# Antibody Fv variants against toxin CcdB

Target, toxin CcdB from Pseudomonadota: MAHLDVFRNPDATTASVIPYVVDVQSELLADLPTHVVIPLAYPEAIETPILRLNPKVGVGDTALVVLTQDMASVSNRLLRHPVANLSPQRDEILAALDFLFTGF

Starting Fv: VH: EVTLKESGPALVKPTQTLTLTCTFSGFSVSSRSFNAGWIRQPPGKALEWLANINAFKVISYNPSLKNRLTISKDTSKNQVVLTMTNMDPVDTATYYCARTRDFTFAVWGQGTMVTVSS VL: DIQMTQSPSSLSASVGDRVTITCLASEDIDGYLAWYQQKPGKAPKLLIYAASSLESGVPSRFSGSGSGTDYTLTISSLQPEDFATYYCQQYASLYLTFGGGTKVEIK

This is the structural model for those sequences.
């Protein structure tokens, strides 16, 4: 399990709006029983995106928005079969986390 | 209509590097919905997936070949490029590029046969 | 890696026959399975995605079913143009894999 691995959303009740989650847990902490994930939502799921907080990413042929403010803890047992890794967009995701926590 | 065409050498010597290009017509590799891959098929054998790349340069490689493969896109030529190092006669195959939809291969090129021999 | 085992490797059938091809995944793939048709000398063509969803333009005699690890492609009434090799493909993980293929020959 690698930093910024993308998984299909394990919560079926939200999957039609949030098809994927991205694991933002560091690899040093990958063995913890829960991981911090951020929802990747269809763009129409958010009315007023904040550009620095909600960067656009791509999983396969699907463009999505990072709902940084909606991060959650999930059991690592629910994170099976990564479908992508967002390391090419790491700087944008880390900047969104910095903005969320510090305003910078 | 979206069409894809592979091009590259028909014959490669062992140890050489293969470079293949896939030219898209009717669709831009700069589109946010772009995702494409390469698949090969040795004569008379099964399909083998090689690599994918999307609009955001999110890349995946077949793990048995990842040390030999590089995929990139050239937006100025509307192309996807595959490079495979250290070619060997077992790599003789028809090489296809394909546009994906949700990780399935919905539109294929005609394929290009690459023979690796001394 | 998720391995796909396809059976039979070949079969012979008559026009009008019902043909069934199976694909077994080494682990649960949750319906993330596609089927392709490849005629000799041609590129593969997508038939079915999401285990059971028919690709646009594909005749209704083709159908897909299955769940978990076990998946099936059915041709309800074989036509002469269905002579081809058929491949399954899983896309449950980023490491995409194909089955070994099933060659369908007309008797």
């Amino acid at each position: 399990m690698a930093h910024l691995d993308v998984f299909r959303n394990p919560d079926a009740t939200t999957a039609s709006v949030i098809p994927y989650v991205v694991d933002v847990q560091s690899e040093l902490l990958a063995d913890l029983p829960t991981h911090v994930v951020i929802p990747l939502a269809y763009p129409e799921a958010i009315e007023t995106p904040i550009l620095r907080l909600n960067p656009k990413v791509g999983v396969g042929d699907t463009a999505l928005v990072v709902l940084t403010q909606d991060m959650a803890s999930v059991s690592n047992r629910l994170l099976r079969h990564p479908v992508a890794n967002l390391s090419p967009q790491r700087d944008e995701i880390l900047a969104a986390l910095d903005f969320l926590f510090t305003g910078f | 209509e979206v069409t894809l065409k592979e091009s590259g050498p028909a014959l490669v010597k062992p140890t050489q590097t293969l470079t293949l290009t896939c030219t898209f017509s009717g669709f831009s590799v700069s589109s946010r919905s772009f995702n494409a891959g390469w698949i090969r098929q040795p004569p008379g054998k099964a399909l083998e997936w090689l690599a994918n790349i999307n609009a955001f340069k999110v890349i995946s490689y077949n793990p048995s070949l990842k040390n030999r493969l590089t995929i990139s896109k050239d937006t100025s030529k509307n192309q996807v490029v595959l490079t495979m190092t250290n070619m060997d006669p077992v790599d003789t195959a028809t090489y296809y590029c394909a546009r994906t939809r949700d990780f399935t291969f919905a539109v294929w090129g005609q394929g290009t046969m690459v023979t690796v021999s001394s | 890696d998720i391995q796909m085992t396809q059976s039979p490797s070949s079969l012979s059938a008559s026009v009008g026959d019902r043909v069934t091809i199976t694909c077994l995944a080494s682990e649960d793939i949750d319906g993330y399975l596609a089927w392709y048709q490849q005629k000799p000398g041609k590129a593969p063509k997508l038939l079915i995605y999401a285990a059971s969803s028919l690709e646009s333009g594909v005749p209704s005699r083709f159908s897909g079913s299955g769940s978990g690890t076990d998946y099936t492609l059915t041709i309800s009434s074989l036509q002469p143009e269905d002579f081809a090799t058929y491949y399954c493909q899983q896309y449950a993980s980023l490491y995409l894999t194909f089955g070994g293929g099933t060659k369908v020959e007309i008797k």

The site comprised CcdB strand and loop residues around K56–A63 and H81–Q89, together with R8 and Y20. Antibody residues carry the prefix H: (heavy) or L: (light), and unprefixed residues belong to the target. Numbering is sequential along each chain.

All structures and binding outcomes here were predicted by computation, and none was measured. Each design was made from, and compared with, the best one so far, called the baseline.

## The heavy chain around G60 and D61

H:N35G removed a CDR-H1 side chain that rested against G60 and D61. Relative to the starting baseline, it was predicted to be detrimental to binding and was dropped. The glycine only grazed D61, and L:S93 lost its contact with H81. This loop probably needed some side chain to lean on.

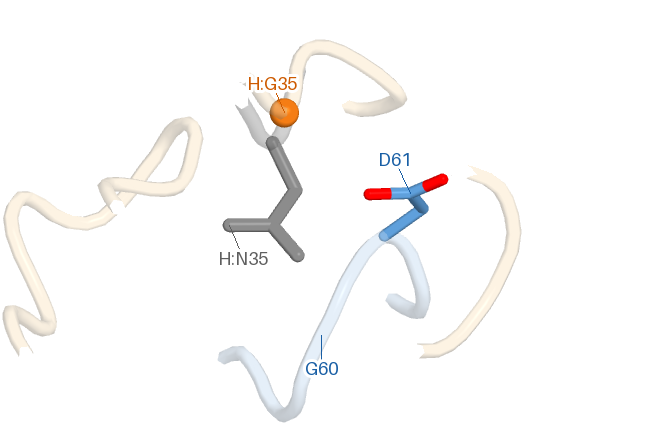
H:N35G beside G60 and D61, with the old side chain in gray, the new residue in orange and target residues in blue. These views use one predicted model apiece and draw its polar contacts as dashes; the text follows the consensus of the predictions, so the two can differ.

H:F34S replaced the neighboring aromatic residue, which only brushed G60 and D61. Upon this mutation, the complex was predicted to form less readily, so phenylalanine stayed. Serine made no lasting target contact. H:N35 traded its packing for a hydrogen bond to D61, while H:D102 gained a bond to the D61 backbone but came near its negative charge. H:R32 no longer sat close to K56. The ring may have supported the shape of CDR-H1.

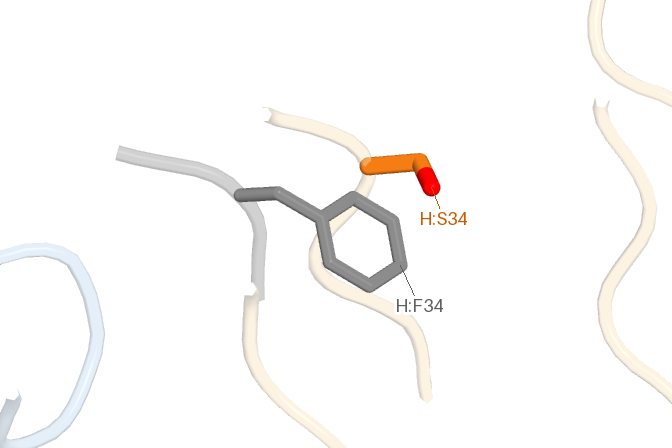
H:F34S, with no target residue near enough to be drawn.

H:F103E put a carboxylate in place of the CDR-H3 ring that lay against V59, G60 and V83. Once it was made, the modelled interaction was severely undermined, and the mutation was discarded. The variant could not be placed reliably on the target. Losing a nonpolar ring and bringing a charge toward the valines were both plausible costs.

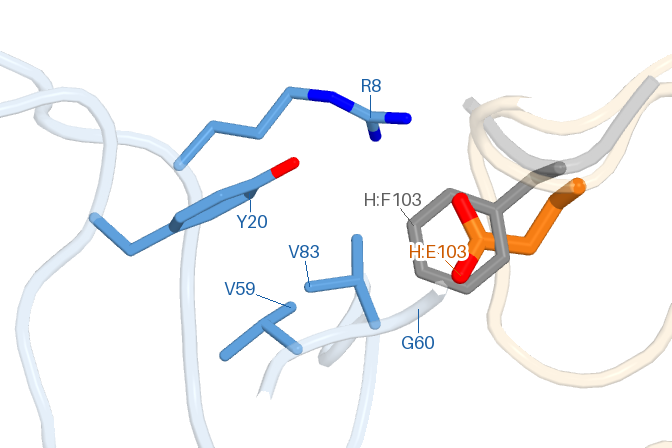
H:F103E laid onto the baseline's pose, among R8, Y20, V59, G60 and V83.

## The light chain along R8 and H81–A84

L:S93F enlarged a small CDR-L3 residue that touched H81. Predicted affinity for the target worsened sharply, and serine was retained. No dependable binding pose emerged, so the new contacts were unknown. The ring may have been too bulky for this position.

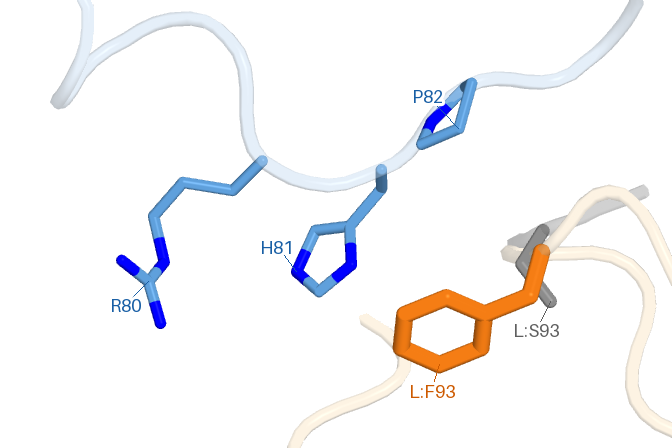
L:S93F with R80, H81 and P82.

L:L94M changed the next residue, which lay along P82, V83 and A84 and shared a backbone-to-backbone hydrogen bond with P82. It was predicted to benefit binding, and this design became the baseline. Methionine kept the same partners and the same bond, so the contacts alone did not explain the gain. Its flexible, unbranched chain may have fitted the surface more closely.

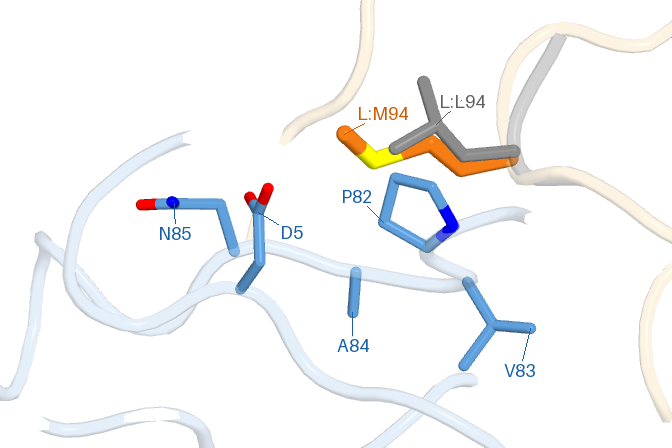
L:L94M with D5 and the P82–N85 stretch.

L:Y32W altered a CDR-L1 tyrosine that, in this baseline, both leaned on R8 and hydrogen-bonded to it. With tryptophan there, the complex was expected to form about as readily, and the baseline stood. The larger ring still met R8 but lacked the hydrogen bond, suggesting that a flat face against the arginine was sufficient.

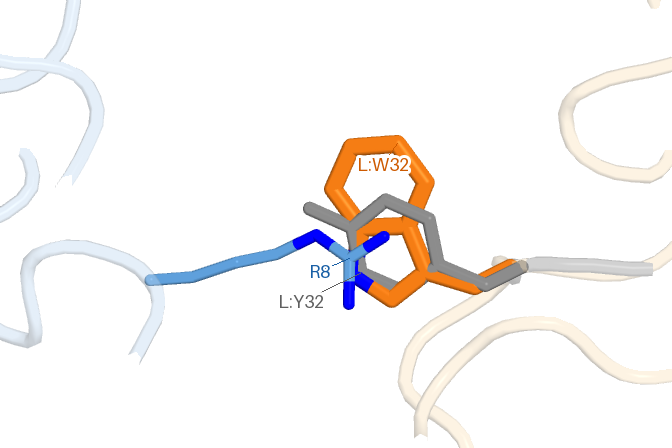
L:Y32W next to R8.

L:A92Y added a ring to a CDR-L3 residue whose backbone hydrogen-bonded to R8. Once tyrosine was in place, the computed interaction weakened, so alanine stayed. The backbone bond survived, and the ring reached R8 and H81. Farther away, H:N35 exchanged its packing on G60 and D61 for a hydrogen bond to D61, H:D102 approached that residue's like charge while bonding to its backbone, and H:F56 left Q89. Accommodating the ring may have disturbed the heavy chain's fit.

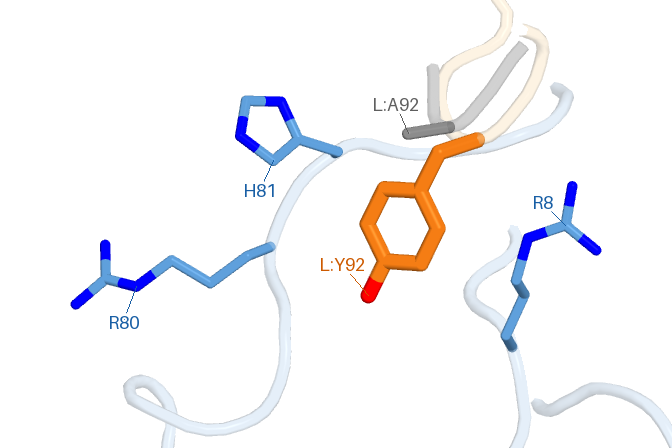
L:A92Y among R8, R80 and H81.

L:Y32F removed just the hydroxyl from the tyrosine that packed against and hydrogen-bonded to R8. Predicted affinity was roughly maintained, and the mutation was not carried forward. Phenylalanine kept the packing without the bond. As with tryptophan, this implied that the hydroxyl contributed little.

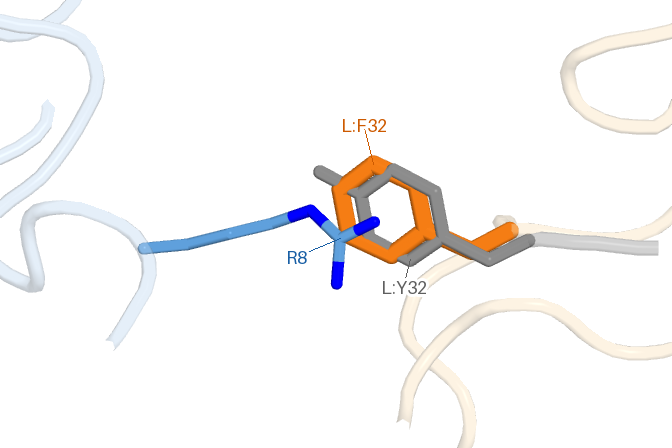
L:Y32F next to R8.

L:S93R placed a long, positive side chain where serine now only skimmed H81 and P82. Relative to the baseline, it was predicted to be strongly detrimental to binding and was set aside. Arginine packed against H81 and hydrogen-bonded to it, but H81 lost its contact with L:I2 and its hydrogen bond with L:E27. Together with L:S93F, this suggested that large residues here crowded the light chain's seat around the histidine.

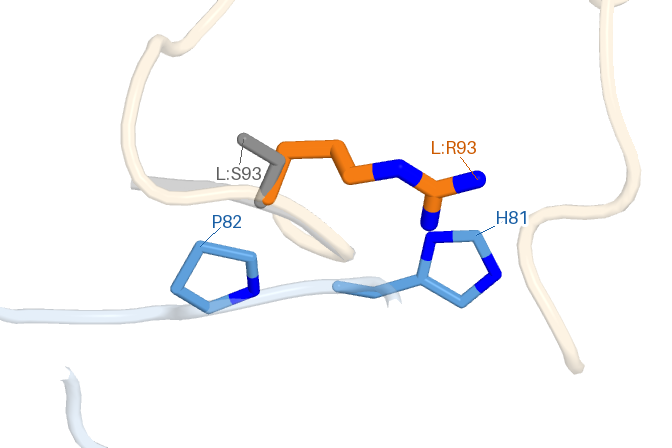
L:S93R beside H81 and P82.

## The heavy chain facing D61

H:N35A shortened the asparagine lying against G60 and D61 to a methyl group. Upon this mutation, the complex was predicted to form more readily, and the design became the baseline, with L:L94M retained. Alanine still touched both residues. Given the poorer result with glycine, a methyl probably supplied enough packing without the cost of burying a polar amide.

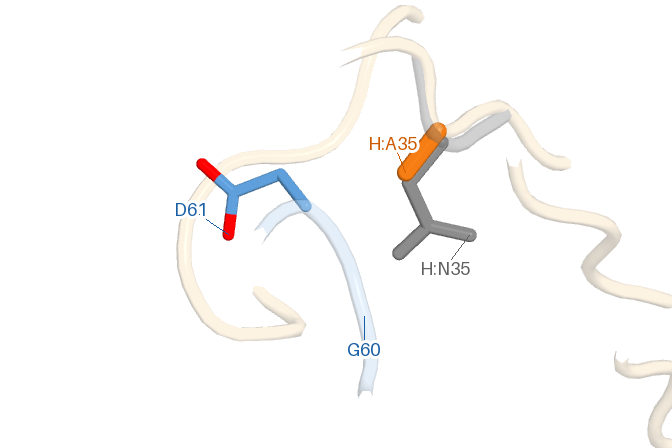
H:N35A against G60 and D61.

H:D102T removed a negative charge from a CDR-H3 residue whose backbone hydrogen-bonded to D61. Once it was made, the modelled interaction was undermined, and aspartate was kept. The backbone bond persisted, while L:Y32 lost its hydrogen bond to R8. Since that bond had seemed dispensable, the contacts offered no clear explanation. Aspartate may have helped shape the loop.

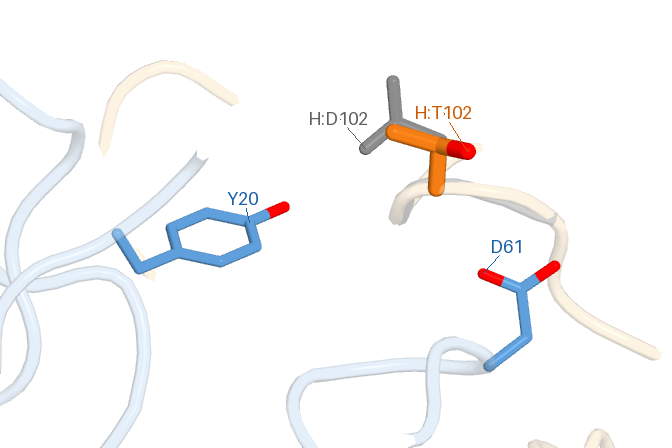
H:D102T with Y20 and D61.

## CDR-H2 beside A84–Q89

H:V58I lengthened a valine in glancing contact with G58, A84, N85, L86, P88 and Q89. Computed affinity held about level, leaving the baseline unchanged. Isoleucine settled against L86 and P88, and the L:Y32 hydrogen bond to R8 disappeared. Extra nonpolar contact here appeared to bring little net benefit.

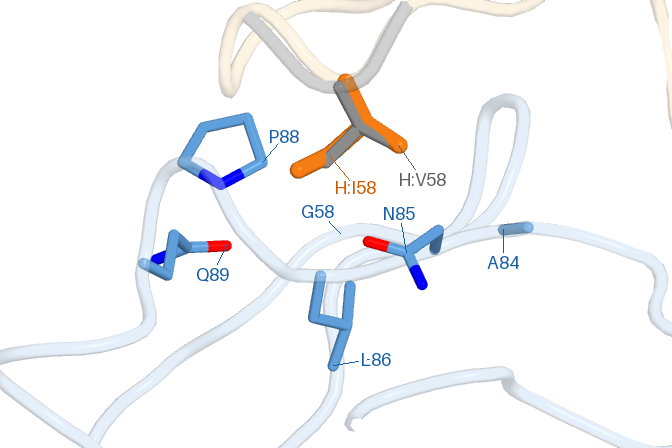
H:V58I with G58, A84, N85, L86, P88 and Q89.

H:V58D made the same loosely contacting valine acidic. Compared with the baseline, it was expected to harm binding and was not adopted. Aspartate touched A84, and H:N54 gained packing against G60. Because valine and isoleucine fared alike, the likely cost was partly shielding a charge from water beside nonpolar residues.

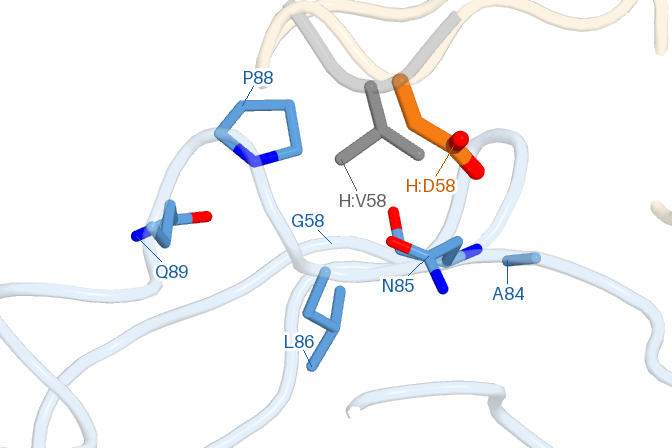
H:V58D with G58, A84, N85, L86, P88 and Q89.

## Heavy-chain arginines near D61 and K56

H:R101L exchanged a CDR-H3 arginine that only grazed D61 for leucine. After this mutation, the complex was predicted to form about as readily, and arginine remained. Leucine's contact with D61 was equally faint, and the L:Y32 hydrogen bond to R8 was again absent. The arginine's charge apparently did little for the interface.

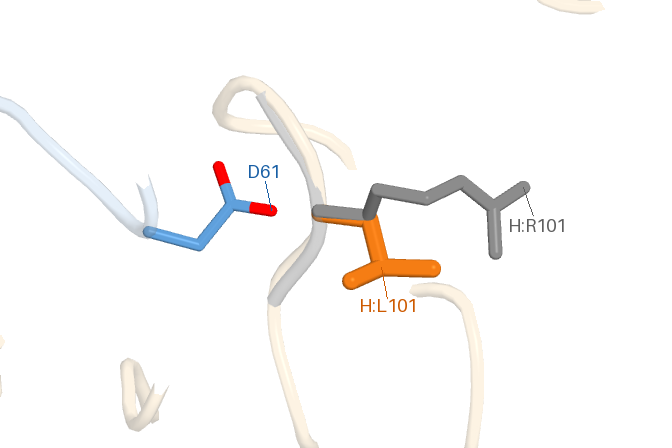
H:R101L near D61.

H:R32E reversed the charge of a CDR-H1 arginine that sat close to the likewise positive K56. Once it was made, the predicted interaction was strengthened, and this design became the baseline. Glutamate packed against K56 and formed a salt bridge with it, although L:Y32 lost its hydrogen bond to R8. Turning repulsion into attraction was the most likely reason for the gain.

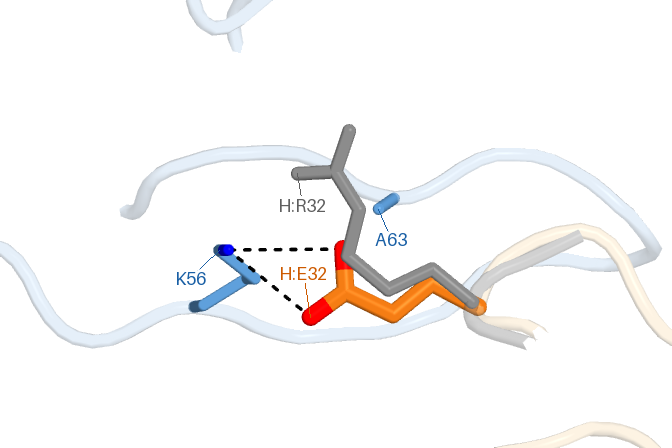
H:R32E with K56 and A63.

## The whole interface

The best design combined L:L94M, H:N35A and H:R32E, and its predicted binding was far better than that of the starting Fv. Its interface was modelled with confidence.

Final Fv: VH: EVTLKESGPALVKPTQTLTLTCTFSGFSVSSESFAAGWIRQPPGKALEWLANINAFKVISYNPSLKNRLTISKDTSKNQVVLTMTNMDPVDTATYYCARTRDFTFAVWGQGTMVTVSS VL: DIQMTQSPSSLSASVGDRVTITCLASEDIDGYLAWYQQKPGKAPKLLIYAASSLESGVPSRFSGSGSGTDYTLTISSLQPEDFATYYCQQYASMYLTFGGGTKVEIK

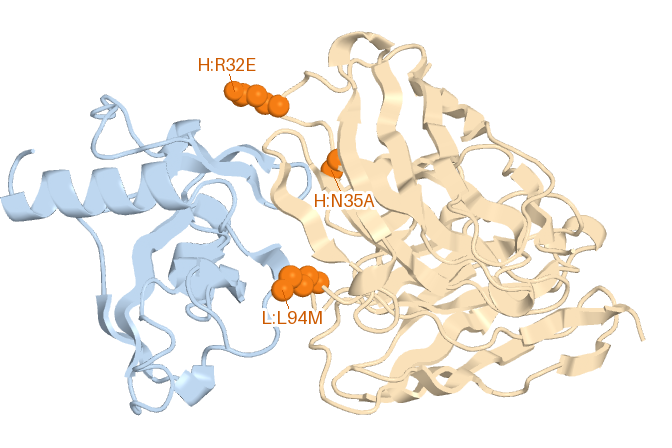
The final complex, with CcdB in pale blue, the Fv in pale orange and side chains differing from the start as orange spheres.

The predictions favored nonpolar packing from H:F103 against V59, G60 and V83, and from methionine at L:94 along P82–A84. They also preferred glutamate at H:32 opposite K56, and alanine over asparagine or glycine at H:35. At L:32, tyrosine, phenylalanine and tryptophan served about equally against R8. H:F56 packing and hydrogen bonds from H:N54, L:E27 and the L:Y91 backbone also featured in the modelled interface, although those positions were never varied.

The predictions further favored keeping L:A92 and L:S93 small, H:58 aliphatic, and H:F34 and H:D102 unchanged, perhaps for loop shape. They argued against acidic side chains at H:103 or H:58, a positive charge facing K56, and bulky CDR-L3 residues beside H81.